Interviewer: What surface does this minibinder cover on its target, an abasic site processing protein from Alphaproteobacteria?

The target sequence is: MCGRFTLYDLSKFNININYEFKPNFNISPGSSILILNENKLPIIINWGITANWSEKVKIFNSRSETLMVKKSFNNTKRCIFLANGYYEWKRIGQNKIPFYHFLSDEIMFFAGIYNDDGACIVTRESYSKINRIHSRQPVLLNYDNFNTWFDKTHDFECQFSIEMNIYEVSKSVNSVKNNSFKNIQKVKN

The starting binder is: MIDENDYDFYRDNGFYFLKIKDGESFMFPDNVDPPDFIEYDGKKYSLEIFEKDGKPKIILTEIQ

A model of the two together, with the target as the first chain:
């Protein structure tokens, strides 16, 4: 499941914003993030939706398989998260090894949901190279399938042919306070 | 029952994070009383949080 991503080069998205953009190589749940709302306009929102069963609990991902039936997501609209890439951890024995995932153009769109309070990344069962790292992945979109996501069709093929680049990075990314371009550097074996 | 191998639990930046394998992922503040329960897979689980070897740990016990 996607719980960490990067947005360090906004120029790749051709988006106009009214504030100073600050590169981030370790975006974490609970932070303010940039999304495209249901009208495809950029807004800032908190990453996390308050659970319907506890005012203390934020949910930061939502499974595509069940999002339409979960009460916590009843009053949400669809959105798109912007990222240059994301991290996922592979369990090897008792170790959890972080891997950076990115496309060759460094442009990623995650299917998301949001309400007045916050946003979640929508996840799915992983495929291909991504499945070698983790059983879950974000639902990835591109410029050709945005309208399919916003059409609110459940269980649709949002995943299109995607060539993912994946490599191991330093465990320094494990702490959300480490915000350095070194987080996306491939580690030496 | 949720096996300890079926979730990750850690503290960072003023929050506890609970990431359940094949489920949703949750966060809640580390500086107030924890929630009375979490909901997972249609079931409620009470939370007991403690420290071991300088790391936070959690016990999830199914309740009504």
């Amino acid at each position: 499941m996607c719980g960490r991503f990067t947005l360090y080069d906004l120029s790749k998205f051709n988006i106009n914003i009214n504030y100073e953009f600050k590169p981030n190589f370790n975006i974490s749940p609970g932070s303010s993030i940039l999304i495209l709302n249901e009208n495809k306009l950029p807004i800032i929102i908190n990453w996390g939706i308050t659970a319907n069963w506890s005012e203390k609990v934020k949910i930061f991902n939502s499974r595509s398989e069940t999002l339409m039936v979960k009460k916590s997501f009843n009053n949400t609209k669809r959105c798109i998260f912007l990222a240059n890439g994301y991290y996922e951890w592979k369990r090897i024995g008792q170790n959890k090894i972080p891997f950076y995932h990115f496309l060759s153009d460094e442009i990623m769109f995650f299917a998301g949901i949001y309400n007045d309070d916050g946003a979640c990344i929508v996840t799915r069962e992983s495929y291909s190279k991504i499945n070698r790292i983790h059983s879950r992945q974000p639902v990835l979109l591109n410029y050709d399938n945005f309208n399919t996501w916003f059409d609110k069709t459940h269980d649709f093929e949002c995943q299109f042919s995607i060539e993912m680049n994946i490599y191991e990075v330093s465990k320094s990314v494990n702490s959300v306070k480490n915000n350095s371009f070194k987080n996306i550097q491939k580690v030496k074996n | 029952m949720i096996d300890e191998n079926d979730y990750d639990f850690y503290r960072d930046n003023g929050f506890y994070f609970l990431k359940i394998k094949d489920g949703e992922s949750f966060m809640f503040p580390d500086n107030v009383d924890p929630p009375d329960f979490i909901e997972y897979d249609g079931k409620k689980y009470s939370l007991e949080i403690f420290e071991k070897d300088g790391k936070p740990k959690i016990i999830l016990t199914e309740i009504q």

Designer: Mostly loops. The binder's third strand pairs with the target's backbone at Lys58 and Phe60, amid a largely nonpolar surface that includes Pro29, Trp53, Val57 and Ile59. Its first strand reaches the target's Arg91, Lys96 and Val176. All structures and changes in binding here are predictions, not measurements.

Interviewer: The first trial combines N13K and F17L. What do the original residues touch?

Designer: Binder Asn13 rests against target Val176, and binder Phe17 against target Pro29 and Phe60. The pair underperforms in silico. Both replacements keep those partners, but binder Asp12 loses its hydrogen bond to the Val176 backbone. That loss or the missing aromatic ring could be responsible.

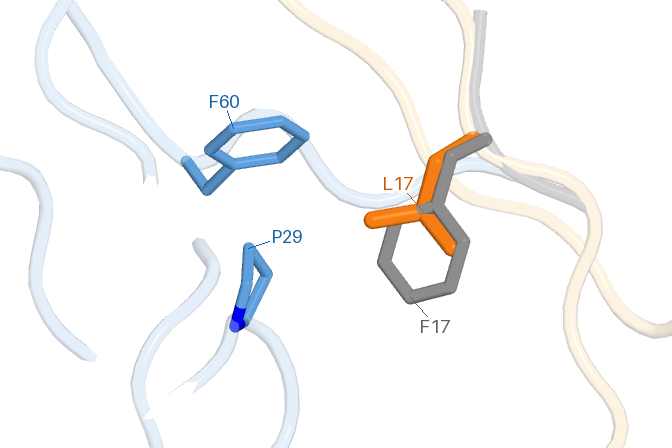
F17L beside target Pro29 and Phe60, with the old side chain gray, the new one orange and target residues blue. Dashes in these pictures mark polar contacts in a single prediction; the text follows the consensus of the predictions, so the two can differ.

Interviewer: What about D33P?

Designer: Asp33, in a binder loop, hydrogen-bonds through its backbone to target Lys56. The prediction is essentially unchanged, so the starting design remains the current lead. Proline keeps that bond, probably because a backbone carbonyl needs no particular side chain. Elsewhere, binder Ser25 loses a backbone hydrogen bond to target Asn61 without evident cost.

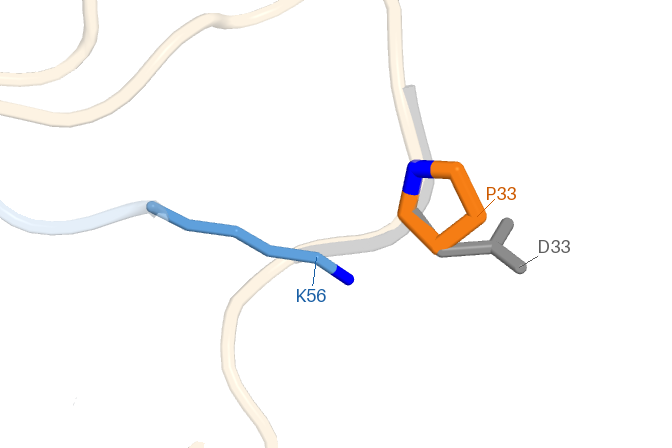
D33P next to target Lys56.

Interviewer: And F28E?

Designer: Phe28, on the binder's third strand, only grazes target Lys56. The edit is predicted to weaken binding greatly, and the binder cannot be placed reliably. So slight a contact doesn't explain that; perhaps the ring supports the binder's own fold.

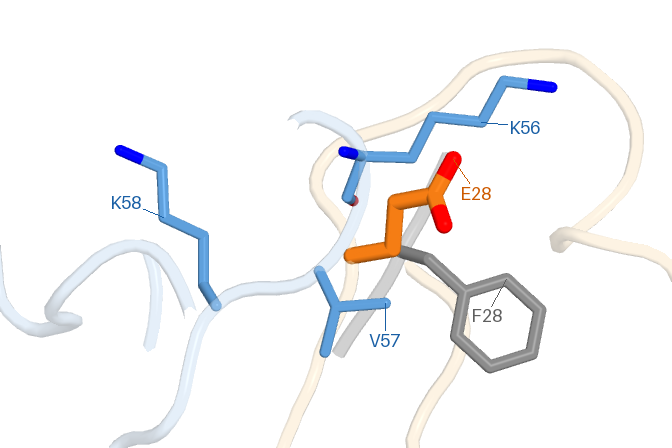
F28E overlaid on the earlier design's pose, near target Lys56, Val57 and Lys58.

Interviewer: How do N5D and M27A fare together?

Designer: Binder Asn5 just brushes target Arg91, while binder Met27 lies against target Pro29, Gly30, Lys58 and Phe60. This variant comes out behind in the prediction. Asp5 stays marginal, and Ala27 keeps only the backbone hydrogen bond to Lys58. Lost nonpolar contact is the likelier cause, though neither edit is isolated.

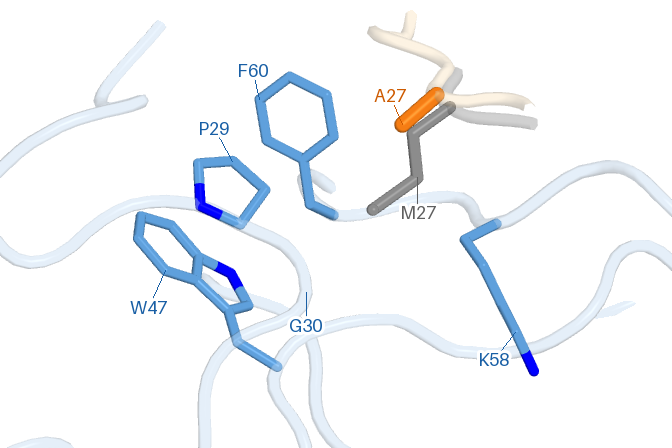
M27A among target Pro29, Gly30, Lys58 and Phe60.

Interviewer: What happens with K19N and F26Y?

Designer: The binder's Lys19 touches target Met1, and its Phe26 nestles among target Trp53, Val57 and Ile59. The pair comes out level and isn't kept. Both new residues retain those partners, with small contact shifts at binder Glu24 and Ser25. Tyrosine plausibly offers much the same ring surface as phenylalanine.

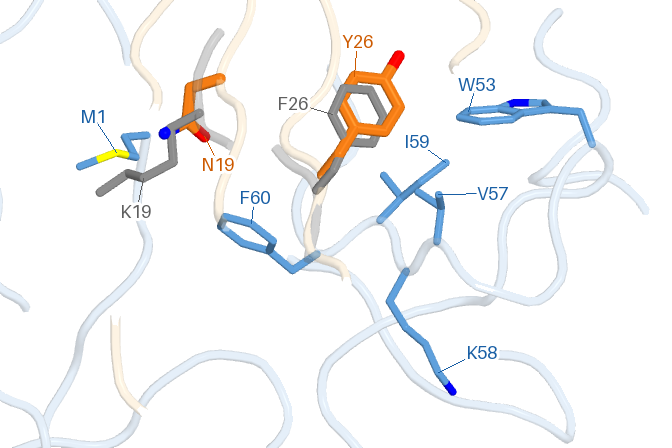
F26Y and K19N with target Met1, Trp53, Val57 and Ile59.

Interviewer: What does M27L do?

Designer: It replaces the binder methionine lying against target Pro29, Gly30, Lys58 and Phe60. The edit is predicted to strengthen binding, and this design becomes the current lead. Leucine no longer reaches Gly30 but keeps the other contacts and the backbone bond. Its branched, less flexible side chain may fit more snugly or give up less freedom on binding.

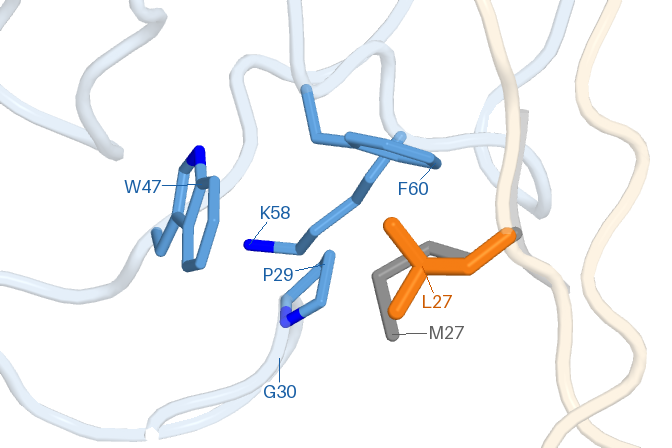
M27L among target Pro29, Gly30, Lys58 and Phe60.

Interviewer: And L27F from there?

Designer: Binder Leu27 contacts target Pro29, Lys58 and Phe60. Phenylalanine performs about equally in silico, so leucine stays. The ring keeps those partners and adds target Gly30 and Gly48. The site apparently has room for a larger hydrophobic group without rewarding the extra contact.

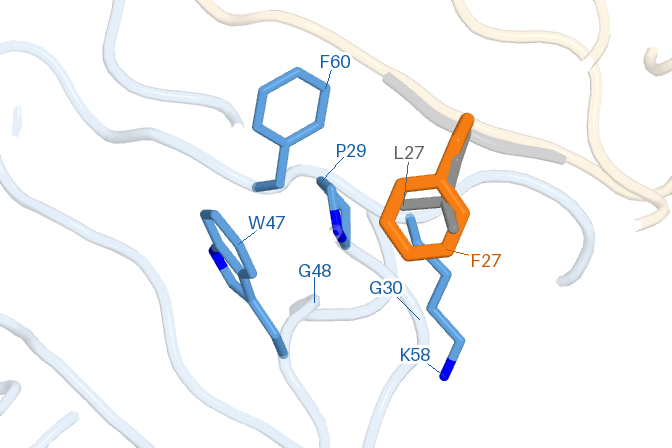
L27F with target Pro29, Gly30, Gly48, Lys58 and Phe60.

Interviewer: What about L27S?

Designer: The same leucine, between target Pro29, Lys58 and Phe60, gives way to a small polar residue. That is computed to be strongly unfavorable. Serine preserves the backbone bond to Lys58 but none of the side-chain contacts, suggesting that strand pairing needs the support of a hydrophobic group here.

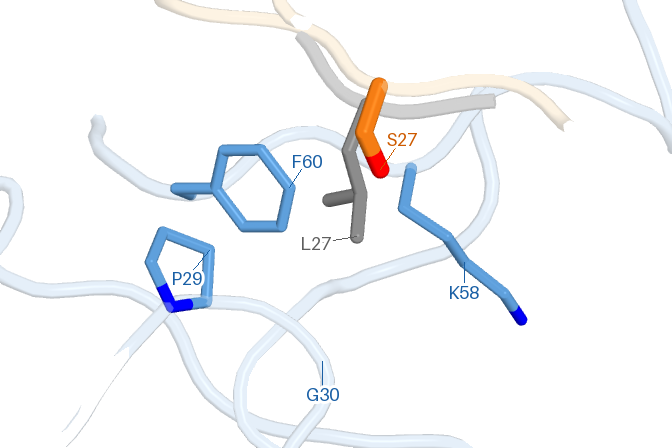
L27S beside target Pro29, Gly30, Lys58 and Phe60.

Interviewer: The next trial pairs E24P with I38T. Where do they sit?

Designer: In the current lead, Glu24 forms a salt bridge with target Lys70 and touches target Ile59 and Phe73. Ile38, on the binder's fourth strand, leans on target Trp53. The variant comes out far behind in the prediction, with no trustworthy bound arrangement. Proline removes the charge and may distort the pairing strand, while threonine offers tryptophan less nonpolar surface. Either could matter.

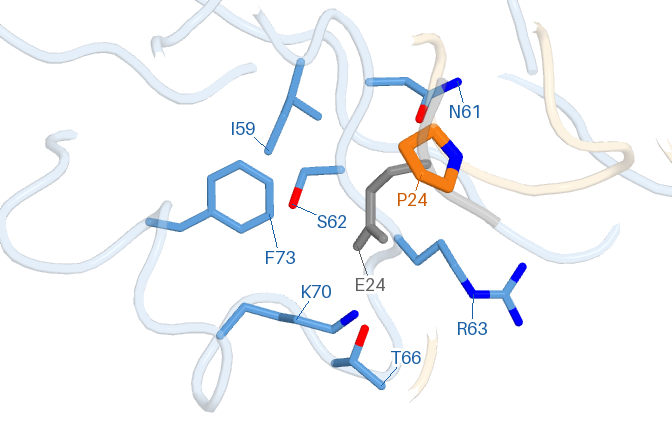
E24P overlaid on the earlier design's pose, near target Ile59, Lys70 and Phe73.

Interviewer: How about F17R with E39Y?

Designer: Binder Phe17 now touches target Pro29, and binder Glu39 lies against target Trp53. Together the edits underperform badly in silico, leaving the binder's placement uncertain. A charge beside the nonpolar proline could be costly, but I can't separate that from the tyrosine's effect.

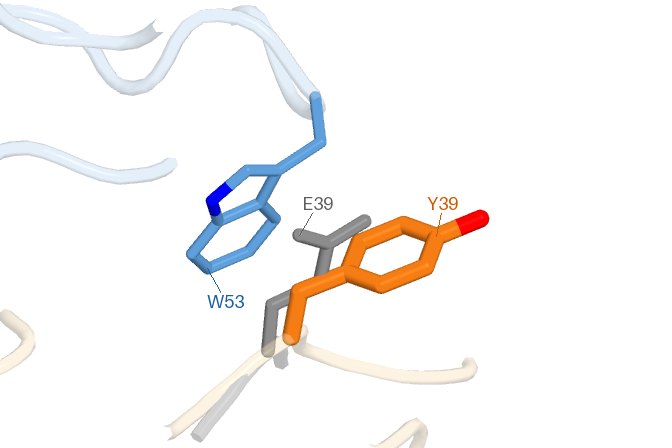
E39Y overlaid on the earlier design's pose, beside target Trp53.

Interviewer: What does the prediction say about L27R?

Designer: Arginine replaces the binder leucine that meets target Pro29, Lys58 and Phe60. Binding is predicted to weaken sharply, and no dependable complex emerges. The likely difficulty is burying a positive charge in a nonpolar site, next to a lysine.

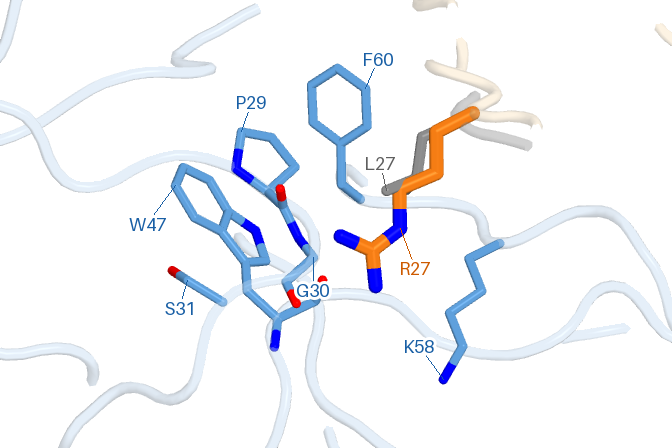
L27R overlaid on the earlier design's pose, among target Pro29, Lys58 and Phe60.

Interviewer: And F17A with I38D?

Designer: The binder's Phe17 covers target Pro29, and its Ile38 meets target Trp53. The combination is computed to be highly unfavorable. The complex is too uncertain to read contacts from, but both edits strip hydrophobic bulk from strands, which could harm the interface, the fold or both.

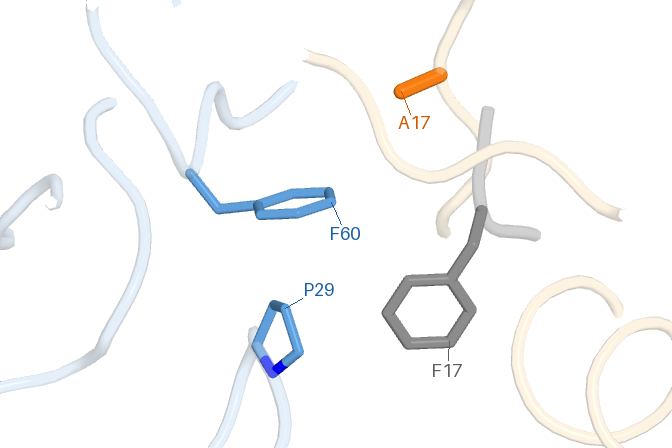
F17A overlaid on the earlier design's pose, near target Pro29 and Phe60.

Interviewer: What comes of N13F and S25G?

Designer: Binder Asn13 touches target Val176. Binder Ser25 rests on target Phe60, pairs with its backbone, and hydrogen-bonds to target Asn61 through both backbone and side chain. This variant outperforms the current lead in silico, so both edits carry forward. Phe13 keeps Val176 and adds target Ser31, while Gly25 retains only the backbone bonds. Binder Phe15 also gains contact with target Gly30, and binder Glu24 settles against target Lys70. The ring may extend the covered surface, or glycine may let the chains sit closer; neither can take sole credit.

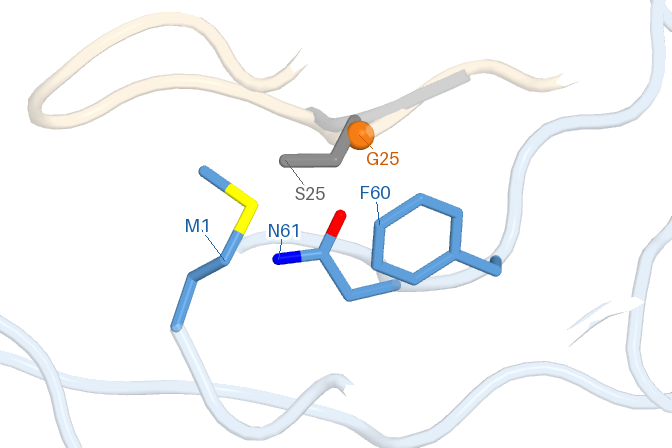
S25G with target Met1, Phe60 and Asn61.

Interviewer: How does that design respond to F17I and L27M?

Designer: Its Phe17 touches target Pro29, and its Leu27 touches target Pro29, Lys58 and Phe60. The pair falls far behind in the prediction. Ile17 trades Pro29 for Phe60, while Met27 loses Phe60 and picks up target Gly30. Binder Phe13 exchanges target Ser31 for Lys177, binder Phe15 loses Gly30, and binder Asp12 loses its hydrogen bond to target Val176. Changing both residues over this shared patch may shift how the whole binder sits.

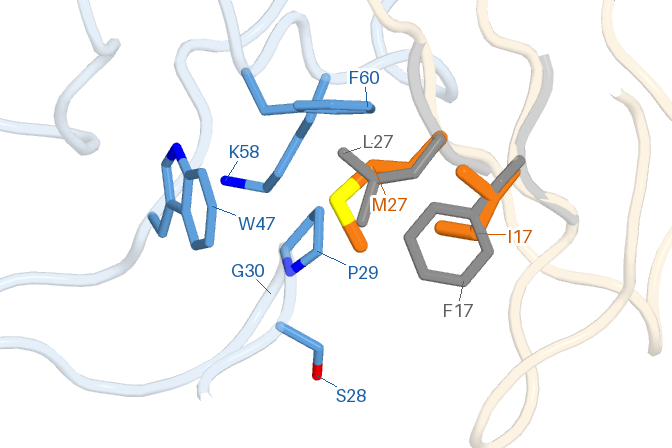
L27M and F17I near target Pro29, Gly30, Lys58 and Phe60.

Interviewer: What does D33P do in the current lead?

Designer: Binder Asp33 still offers its backbone to target Lys56. The edit is computed to be neutral and is left out. Proline preserves the hydrogen bond, again suggesting that the side chain contributes little.

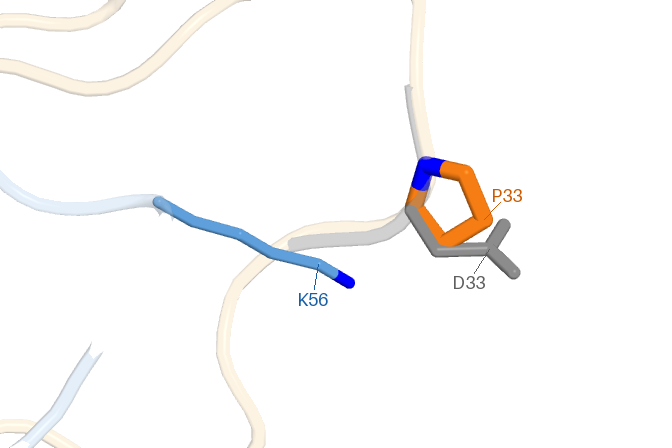
D33P beside target Lys56.

Interviewer: And D33P together with F37Y?

Designer: Besides Asp33 at target Lys56, this changes Phe37, a binder loop residue against target Trp53. Predicted binding stays about the same, and neither edit is adopted. Both contacts persist, presumably because the backbone carbonyl and the aromatic ring are still there.

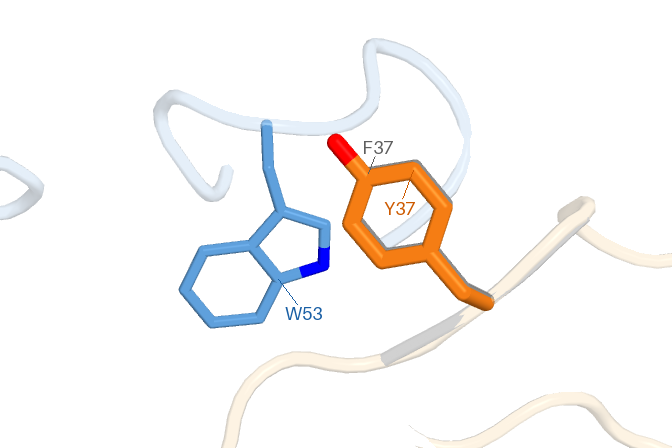
F37Y against target Trp53.

Interviewer: Which design is best overall?

Designer: The one carrying N13F, S25G and M27L. It comes out far ahead of the start in the prediction, with a confidently modelled interface.

Its sequence is: MIDENDYDFYRDFGFYFLKIKDGEGFLFPDNVDPPDFIEYDGKKYSLEIFEKDGKPKIILTEIQ

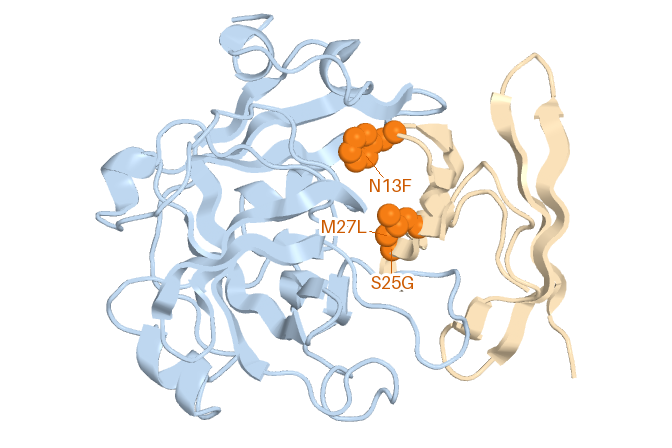
The final complex, with the target pale blue, the binder pale orange and the N13F, S25G and M27L sites as orange spheres.

Interviewer: So what does this target want from a binder?

Designer: The predictions favor a strand that pairs with target Phe60 and Lys58 through binder positions 25 and 27, with a substantial hydrophobic side chain at 27. Leucine and phenylalanine do best there, while small or charged residues are ones to avoid. Glycine at 25 is favored together with phenylalanine at 13. Binder Phe17 is worth keeping over target Pro29, since every replacement falls behind, though always alongside another edit.

Around target Trp53, the predictions accept phenylalanine or tyrosine at binder positions 26 and 37, and paired edits argue against polar replacements for Ile38. They favor keeping binder Phe28 over glutamate, and the variant with proline at strand position 24 fares poorly, whereas loop position 33 tolerates it. The best design also retains salt bridges from its Glu24 to target Lys70 and from its Asp8 to target Arg91 and Lys96, although no trial isolates their worth.